# Side-chain swaps in a minibinder against a TIGR03067 domain-containing protein

The target, a TIGR03067 domain-containing protein from a Gemmatimonadota bacterium: MPARAPVLAASLLTASLLSCAGRANPLLGEWVSVGSEDTRMTYIFEDGGRARWILELSEGPDTFEVAYEARYGSAPIELDVGPWRSGPLAGQTLYGIVQMQGPDRFRVDFEPANPDGDGSERPATFSEQAVTFVRRVN

The starting design, a 64-residue minibinder: RRRRYGILFLLLVDIARRRLRRGRGGRSRRRIREELIKLVRFFMPDASDDEVDDIVDEVEEAAA

A model of the two together, with the target as the first chain:
């Protein structure tokens, strides 16, 4: 048995304390991409690890319901979106990084700058493919 | 694949198939192509027109 067993126990305690403290999920809520008026992406992050991605195109929206996990203890924040339940993305998870730019703004990147493969690796740094999102005001 | 759009490619194929399910005529295919071009340009703003056309051609082929 490796000596790391106490580390696993500490991890469980940390998760319990965070739950008890009612720590806010910084990504919770609805966010809209900054950019082109012709193409708008909306991300909705909900409790329980559910998210919706909405691509708003001129012929109407495409909505993707996916699981997500965010690990806020990393810098940048690690964001996993998936696995998809159906379609050509079935079983795939997108591995991304997030940087909060205040409580109402973040940037996200899912594409390694020069990946060897189909984009299954998490980016190490933000690239030109990074997209900025702002919190939708209601 | 060494393309920056590996997962993007699969997402585009999913979108194309969803749209083809909604409309099946030749006019619909032209409109689907126009929307795919906009998506590729949004995610890859530095791609050339030829690169965009090649990606969309591959997406349409995979979605058919």
């Amino acid at each position: 048995m490796p000596a790391r067993a106490p580390v696993l126990a500490a991890s469980l305690l940390t998760a319990s304390l965070l739950s008890c403290a009612g720590r806010a999920n910084p990504l919770l809520g609805e966010w809209v991409s900054v950019g082109s008026e012709d193409t708008r992406m909306t991300y909705i992050f909900e409790d329980g690890g559910r998210a919706r991605w909405i691509l708003e195109l001129s012929e109407g929206p495409d909505t993707f319901e996916v699981a997500y996990e965010a690990r806020y203890g990393s810098a940048p924040i690690e964001l996993d979106v998936g696995p998809w339940r159906s379609g050509p993305l079935a079983g795939q998870t997108l591995y991304g990084i997030v940087q909060m730019q205040g409580p109402d703004r973040f940037r996200v990147d899912f594409e390694p700058a020069n990946p060897d493969g189909d984009g299954s690796e998490r980016p190490a740094t933000f690239s030109e493919q990074a997209v900025t999102f702002v919190r939708r005001v209601n | 694949r060494r393309r920056r759009y590996g997962i993007l490619f699969l997402l585009l194929v999913d979108i194309a198939r969803r749209r083809l399910r909604r409309g099946r005529g030749g006019r619909s295919r032209r409109r689907i192509r126009e929307e795919l071009i906009k998506l590729v340009r949004f995610f890859m703003p530095d791609a050339s027109d030829d690169e965009v056309d090649d990606i969309v051609d591959e997406v349409e082929e995979a979605a058919a």

The site spans several strands of the target and their neighbouring loops. The strands contribute the nonpolar side chains of M41, L55, F64 and V131, and the loops add L57, W84, P88 and L89. Among them lie acidic residues, including E59, D62, D109, E111 and E128.

Nothing here is measured; every structure and effect is predicted. Each mutant is built on the best design so far, initially the starting design, and compared with it.

## F42->Y

The complex with F42->Y is likely looser than the starting one. The swap adds a hydroxyl to a ring in the binder's second helix. Neither version can be placed reliably on the target, so no contact explains the loss, and F42 stays.

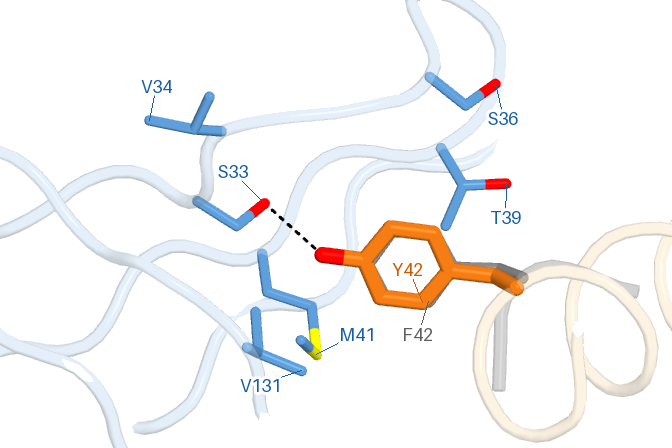
F42->Y near target S33, T39, M41 and V131, with the old side chain gray, the new one orange and target residues blue. These views use one predicted model apiece and draw its polar contacts as dashes; some don't hold up in repeat predictions, and the text doesn't count them.

## I15->A

The I15->A variant is predicted to be a weaker binder. Alanine strips most of a nonpolar side chain from the first helix, but with both placements uncertain, I cannot say what it stops touching.

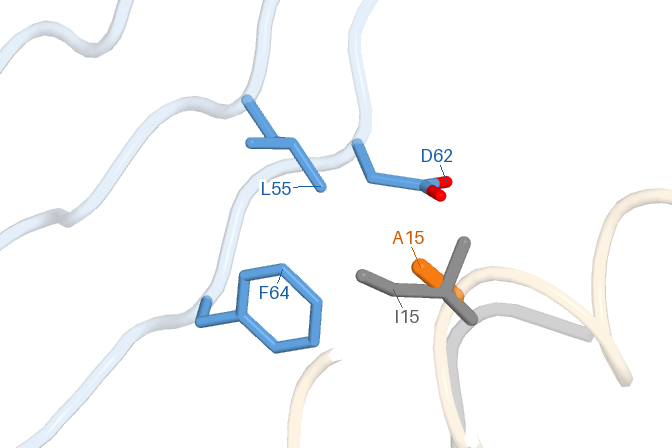
I15->A with target L55, D62 and F64.

## M44->L

Compared with the starting design, the binder carrying M44->L shows essentially no change in predicted affinity. One nonpolar residue replaces another in the loop after the second helix. The binding mode remains unresolved, and the swap is not kept.

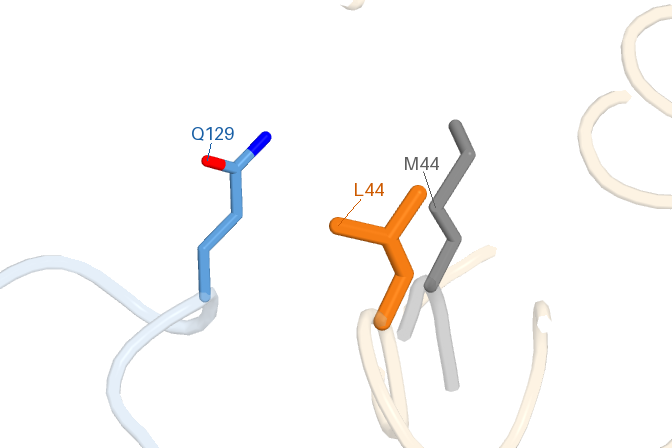
M44->L beside target Q129.

## R4->E

In a word, the prediction for R4->E is worse. Reversing this charge in the binder's N-terminal loop could be unhelpful near an acidic site, though that is a guess without a dependable model of either complex.

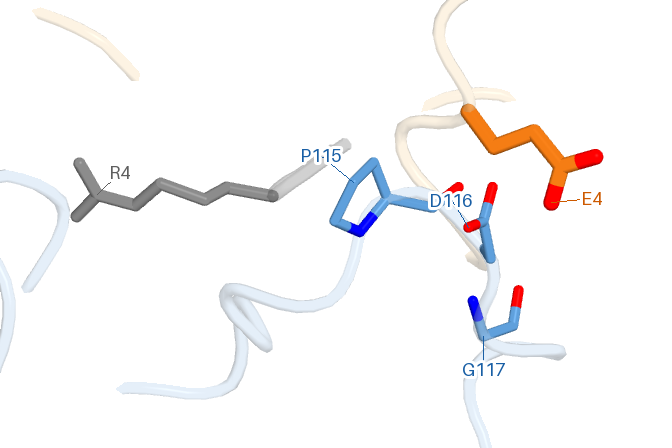
R4->E near target P115, D116 and G117, with the old binder laid onto the new pose.

## R22->Y

What R22->Y does to predicted binding is reduce it. The first helix trades a positive charge for an aromatic ring. Charge may matter again, but neither binder settles convincingly on the target, and the starting design stands.

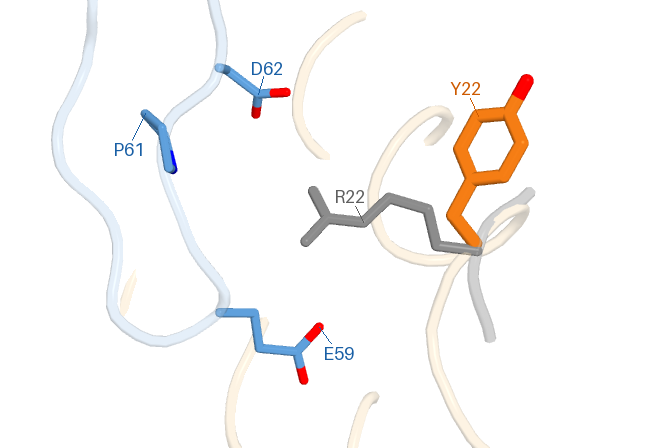
R22->Y with target E59, P61 and D62.

## R4->K/I15->V/E35->D

If we introduce R4->K/I15->V/E35->D, we see tighter predicted binding, and a complex definite enough to interpret. Binder K4 just grazes target N114, P115 and D118. V15, on the first helix, rests against target F64, while D35, on the second, lies against target L57 and hydrogen-bonds to S58.

Each swap shortens a side chain while preserving its character, which may let the helices sit closer. None is tested alone, so the credit is shared, and all three go forward.

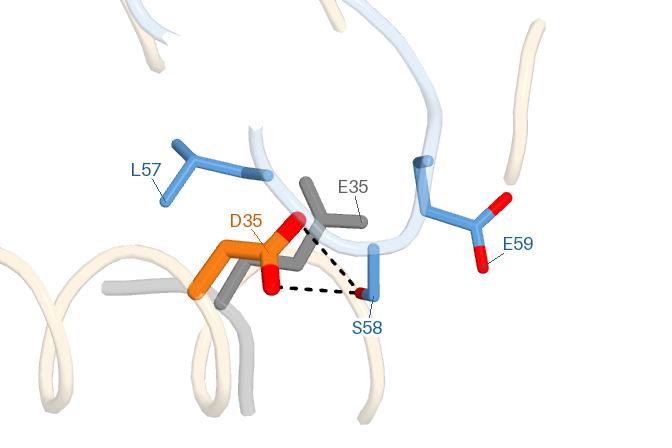
E35->D with target L57, S58 and E59.

## L11->F

The complex with L11->F is likely tighter than with the best design so far. Leucine at this first-helix position touches target F64 and L89; phenylalanine keeps both and also reaches L55. Binder V15 gains contact with L55 too, although binder L8 loses target P112. The broader ring probably fills this nonpolar patch better, and it is kept.

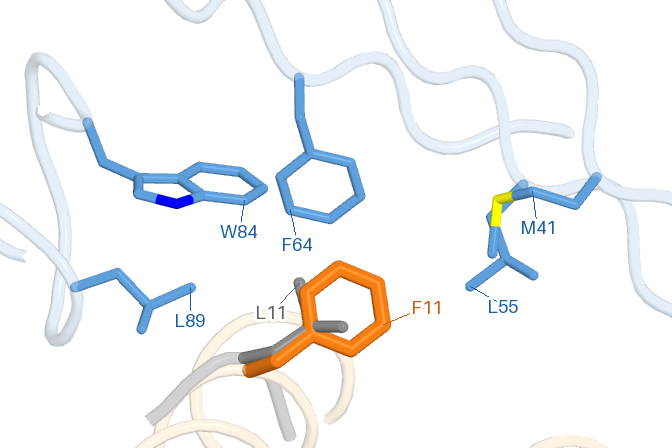
L11->F among target M41, L55, F64, W84 and L89.

## F43->S

The F43->S variant is expected to bind more weakly. The phenylalanine, on the second helix, leans on target M41, whereas serine only brushes target Q129. A small polar group is presumably a poor replacement for a ring covering methionine.

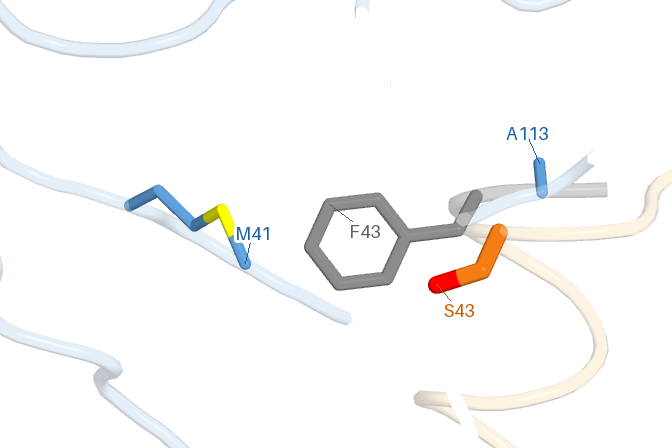
F43->S with target M41 and A113.

## F42->T

Against the best design so far, the binder carrying F42->T shows a predicted loss of affinity. Its phenylalanine spreads across target S33, S36, T39, M41 and V131, and threonine retains only glancing contact with the last three. Threonine seems too short to cover that surface. The earlier tyrosine result, though structurally unexplained, suggests that a ring alone is not enough.

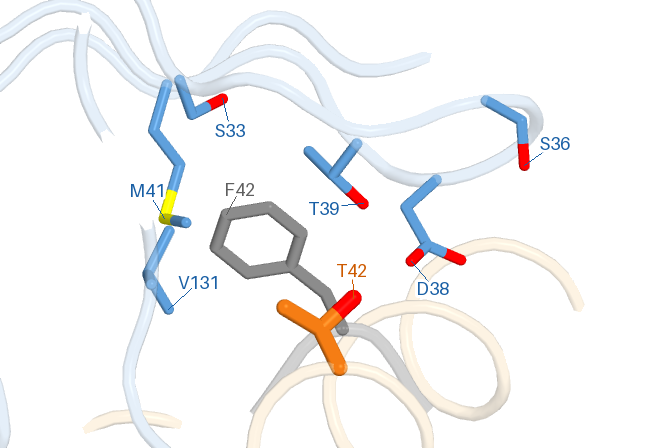
F42->T with target S33, S36, T39, M41 and V131.

## L10->I

I would sum up the modelled effect of L10->I as worse. Both isomers touch target P88 and L89 from the first helix, but farther along, binder V15 loses target L55 and binder R18 loses its hydrogen bond to the backbone of target T63. Branching closer to the main chain may nudge the whole helix, so leucine stays.

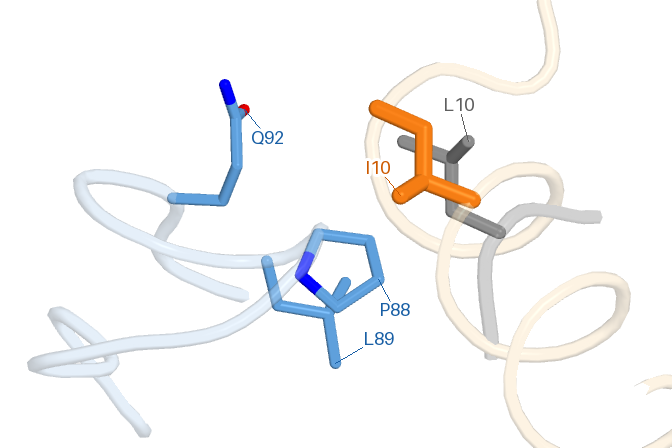
L10->I beside target P88, L89 and Q92.

## V13->T

What V13->T does to computed binding is essentially nothing. Threonine has nearly the shape of valine and keeps the first helix's contact with target P88. This spot apparently tolerates a hydroxyl without rewarding it, and valine is retained.

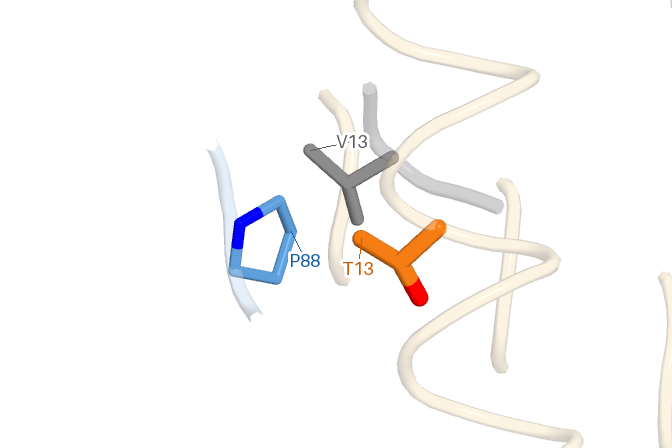
V13->T beside target P88.

## L8->R

With L8->R in place, we can expect tighter binding. The leucine, early in the first helix, has no persistent partner on the target, while arginine reaches just far enough to touch target E111 and Q129. Such light contacts explain little, but a positive charge near target D109 and E111 plausibly helps. R8 is carried forward.

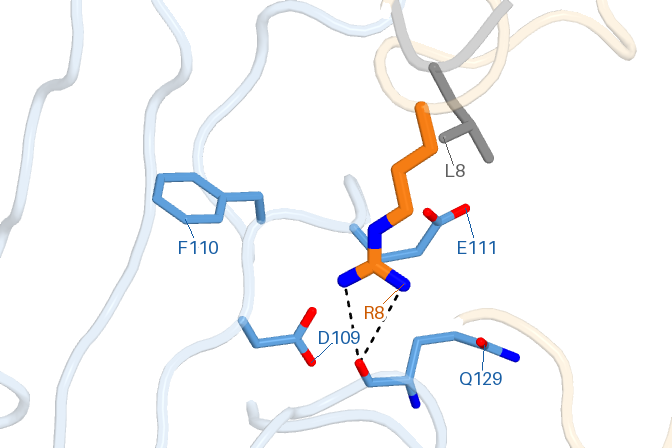
L8->R with target D109, F110, E111 and Q129.

## D14->G

The complex bearing D14->G is likely far looser than with the best design so far. The aspartate sits against target P88, and with glycine the binder no longer has a well-defined position. Glycine both removes that contact and tends to destabilize the middle of a helix; either could contribute.

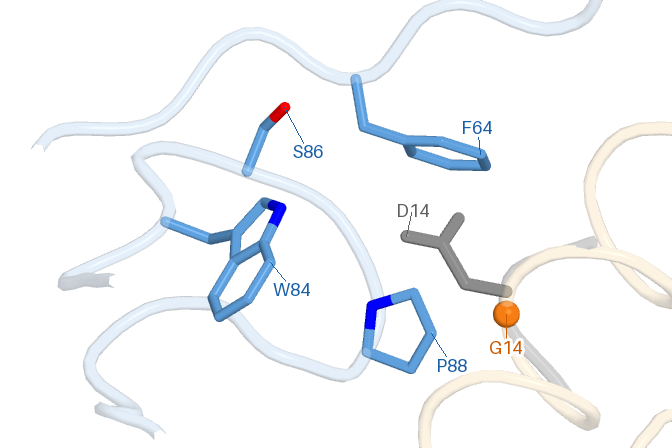
D14->G with target F64, W84, S86 and P88.

## D14->E

The D14->E variant is a weaker binder in the prediction. Glutamate keeps target P88 and extends to F64, so an added contact is no guarantee of a gain. Perhaps it pushes its charge too far into nonpolar surroundings. Of the three residues seen here, aspartate fares best, and it stays.

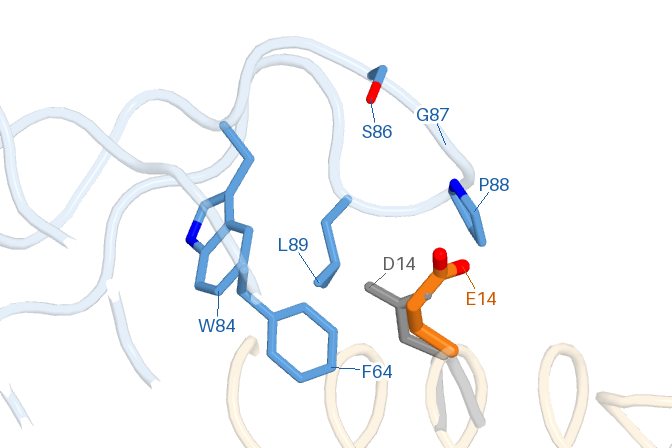
D14->E with target F64, W84, P88 and L89.

## V15->L

Relative to the best design so far, the binder carrying V15->L shows a large loss of predicted affinity. Valine nestles against target L55, but the leucine mutant cannot be placed with any assurance. I suspect the space is too snug for it. Alanine also fared worse than isoleucine in the starting design, so smaller is not always better.

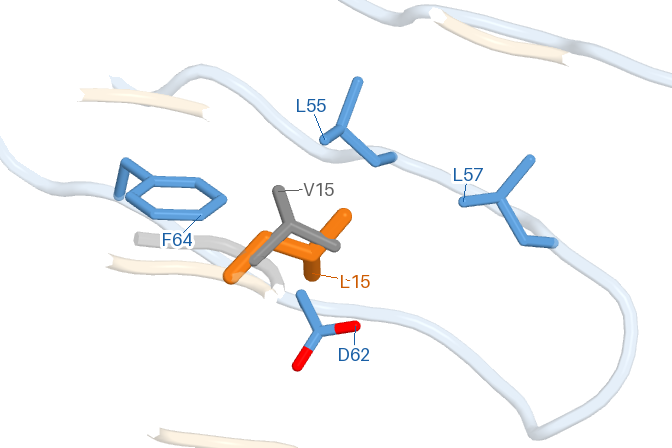
V15->L among target L55, L57, D62 and F64.

## L39->A

My verdict on L39->A, as modelled, is much better. This second-helix leucine touches target L55, and the alanine meets target L57 instead. The first helix adjusts too: binder I7 gains target E111, R8 hydrogen-bonds to the backbone of target F110, and V15 regains target F64. In exchange, binder F11 gives up target L55, and D35 loses its hydrogen bond to target S58.

The leucine may have been propping the binder away from a better fit. A39 joins the best design so far.

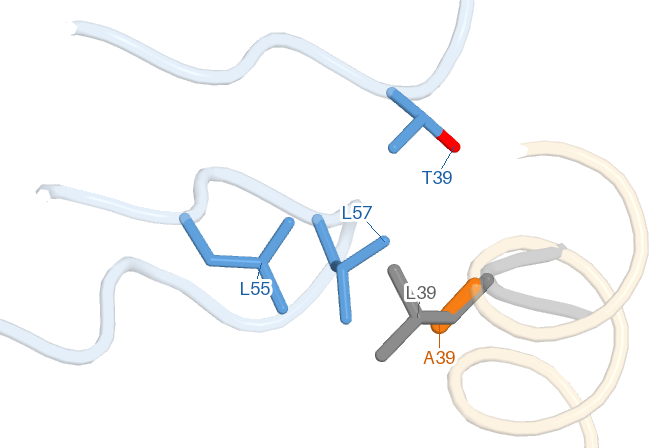
L39->A with target T39, L55 and L57.

## R17->W/R19->H/F43->S

What R17->W/R19->H/F43->S does to predicted binding is reduce it sharply. Beforehand, on the first helix, R17 touches target P88, and R19 lies along target L57, hydrogen-bonds to the G60 backbone and forms a salt bridge with D62. Binder F43 covers target M41 and L55.

Afterwards, no trustworthy binding mode remains. Histidine is shorter than arginine and mostly neutral, tryptophan is bulky, and serine has already proved unfavorable alone. The blame cannot be divided here, and all three are dropped.

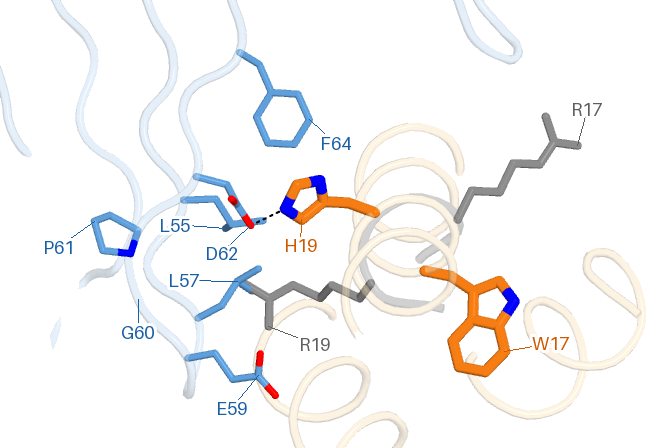
R19->H and R17->W with target L57, G60, D62 and F64.

## D46->E

If we introduce D46->E, predicted binding holds steady. The aspartate, in the loop after the second helix, sits near the like charge of target E128. Glutamate instead contacts and hydrogen-bonds to target Q129. That looks helpful, but a longer, flexible side chain may gain little from such a bond, and D46 stays.

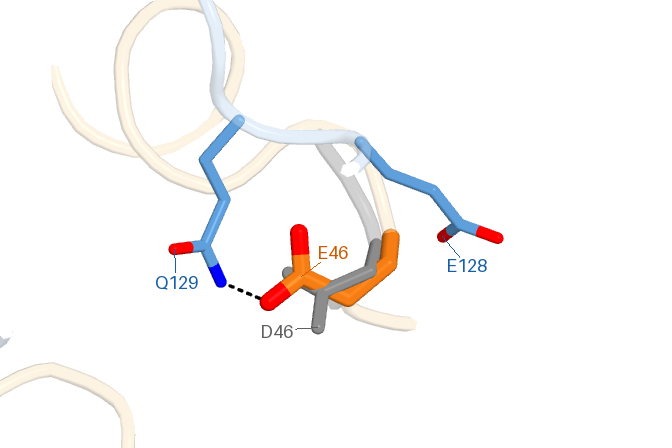
D46->E with target E128 and Q129.

## The resulting design

The best design overall carries R4->K/L8->R/L11->F/I15->V/E35->D/L39->A. It is predicted to bind far better than the start, with a confidently modelled interface.

Its sequence: RRRKYGIRFLFLVDVARRRLRRGRGGRSRRRIREDLIKAVRFFMPDASDDEVDDIVDEVEEAAA

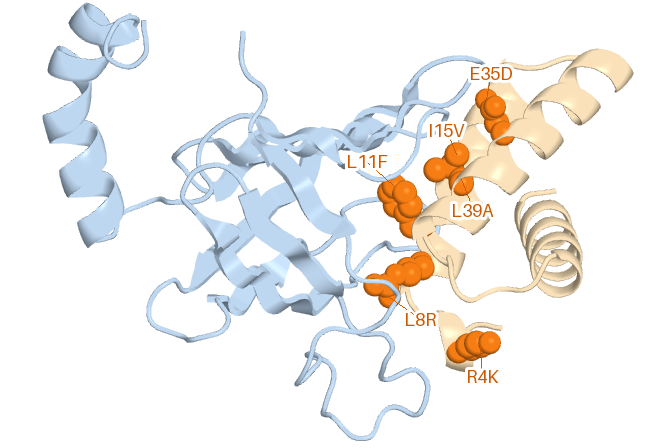
The whole final complex, with the target pale blue, the binder pale orange and side chains that differ from the start as orange spheres.

## What this target wants from a binder

The predictions favor two helices with closely sized nonpolar side chains. On the first, position 11 suits an aromatic ring, which in the final model meets target M41, F64, W84 and L89. Position 10 prefers leucine against target P88 and L89, and position 15 suits valine against L55 and F64. Binder I7, never varied, adds contact with target L89, L94 and F110. On the second helix, phenylalanines at 42 and 43 flank target M41, while position 39 does much better as alanine than as leucine.

Around this core, the models pair arginines with the target's acids. Binder R8 forms a salt bridge with target D109 and hydrogen-bonds to Q129 and the backbone of F110 and E111. Binder R19 and R22 both pair with target D62. Short acidic side chains have a place too: binder D14 against target P88, and D35, introduced only as part of a group, along the target's L57 to E59 loop.

The predictions argue against extra bulk at binder positions 15 and 39, glycine or glutamate at 14, isoleucine at 10, and small polar residues at 42 or 43. The conservative swaps tried at 13, 44 and 46 make little difference. Above all, they favor side chains that let both helices seat well together, even at the cost of an individual contact.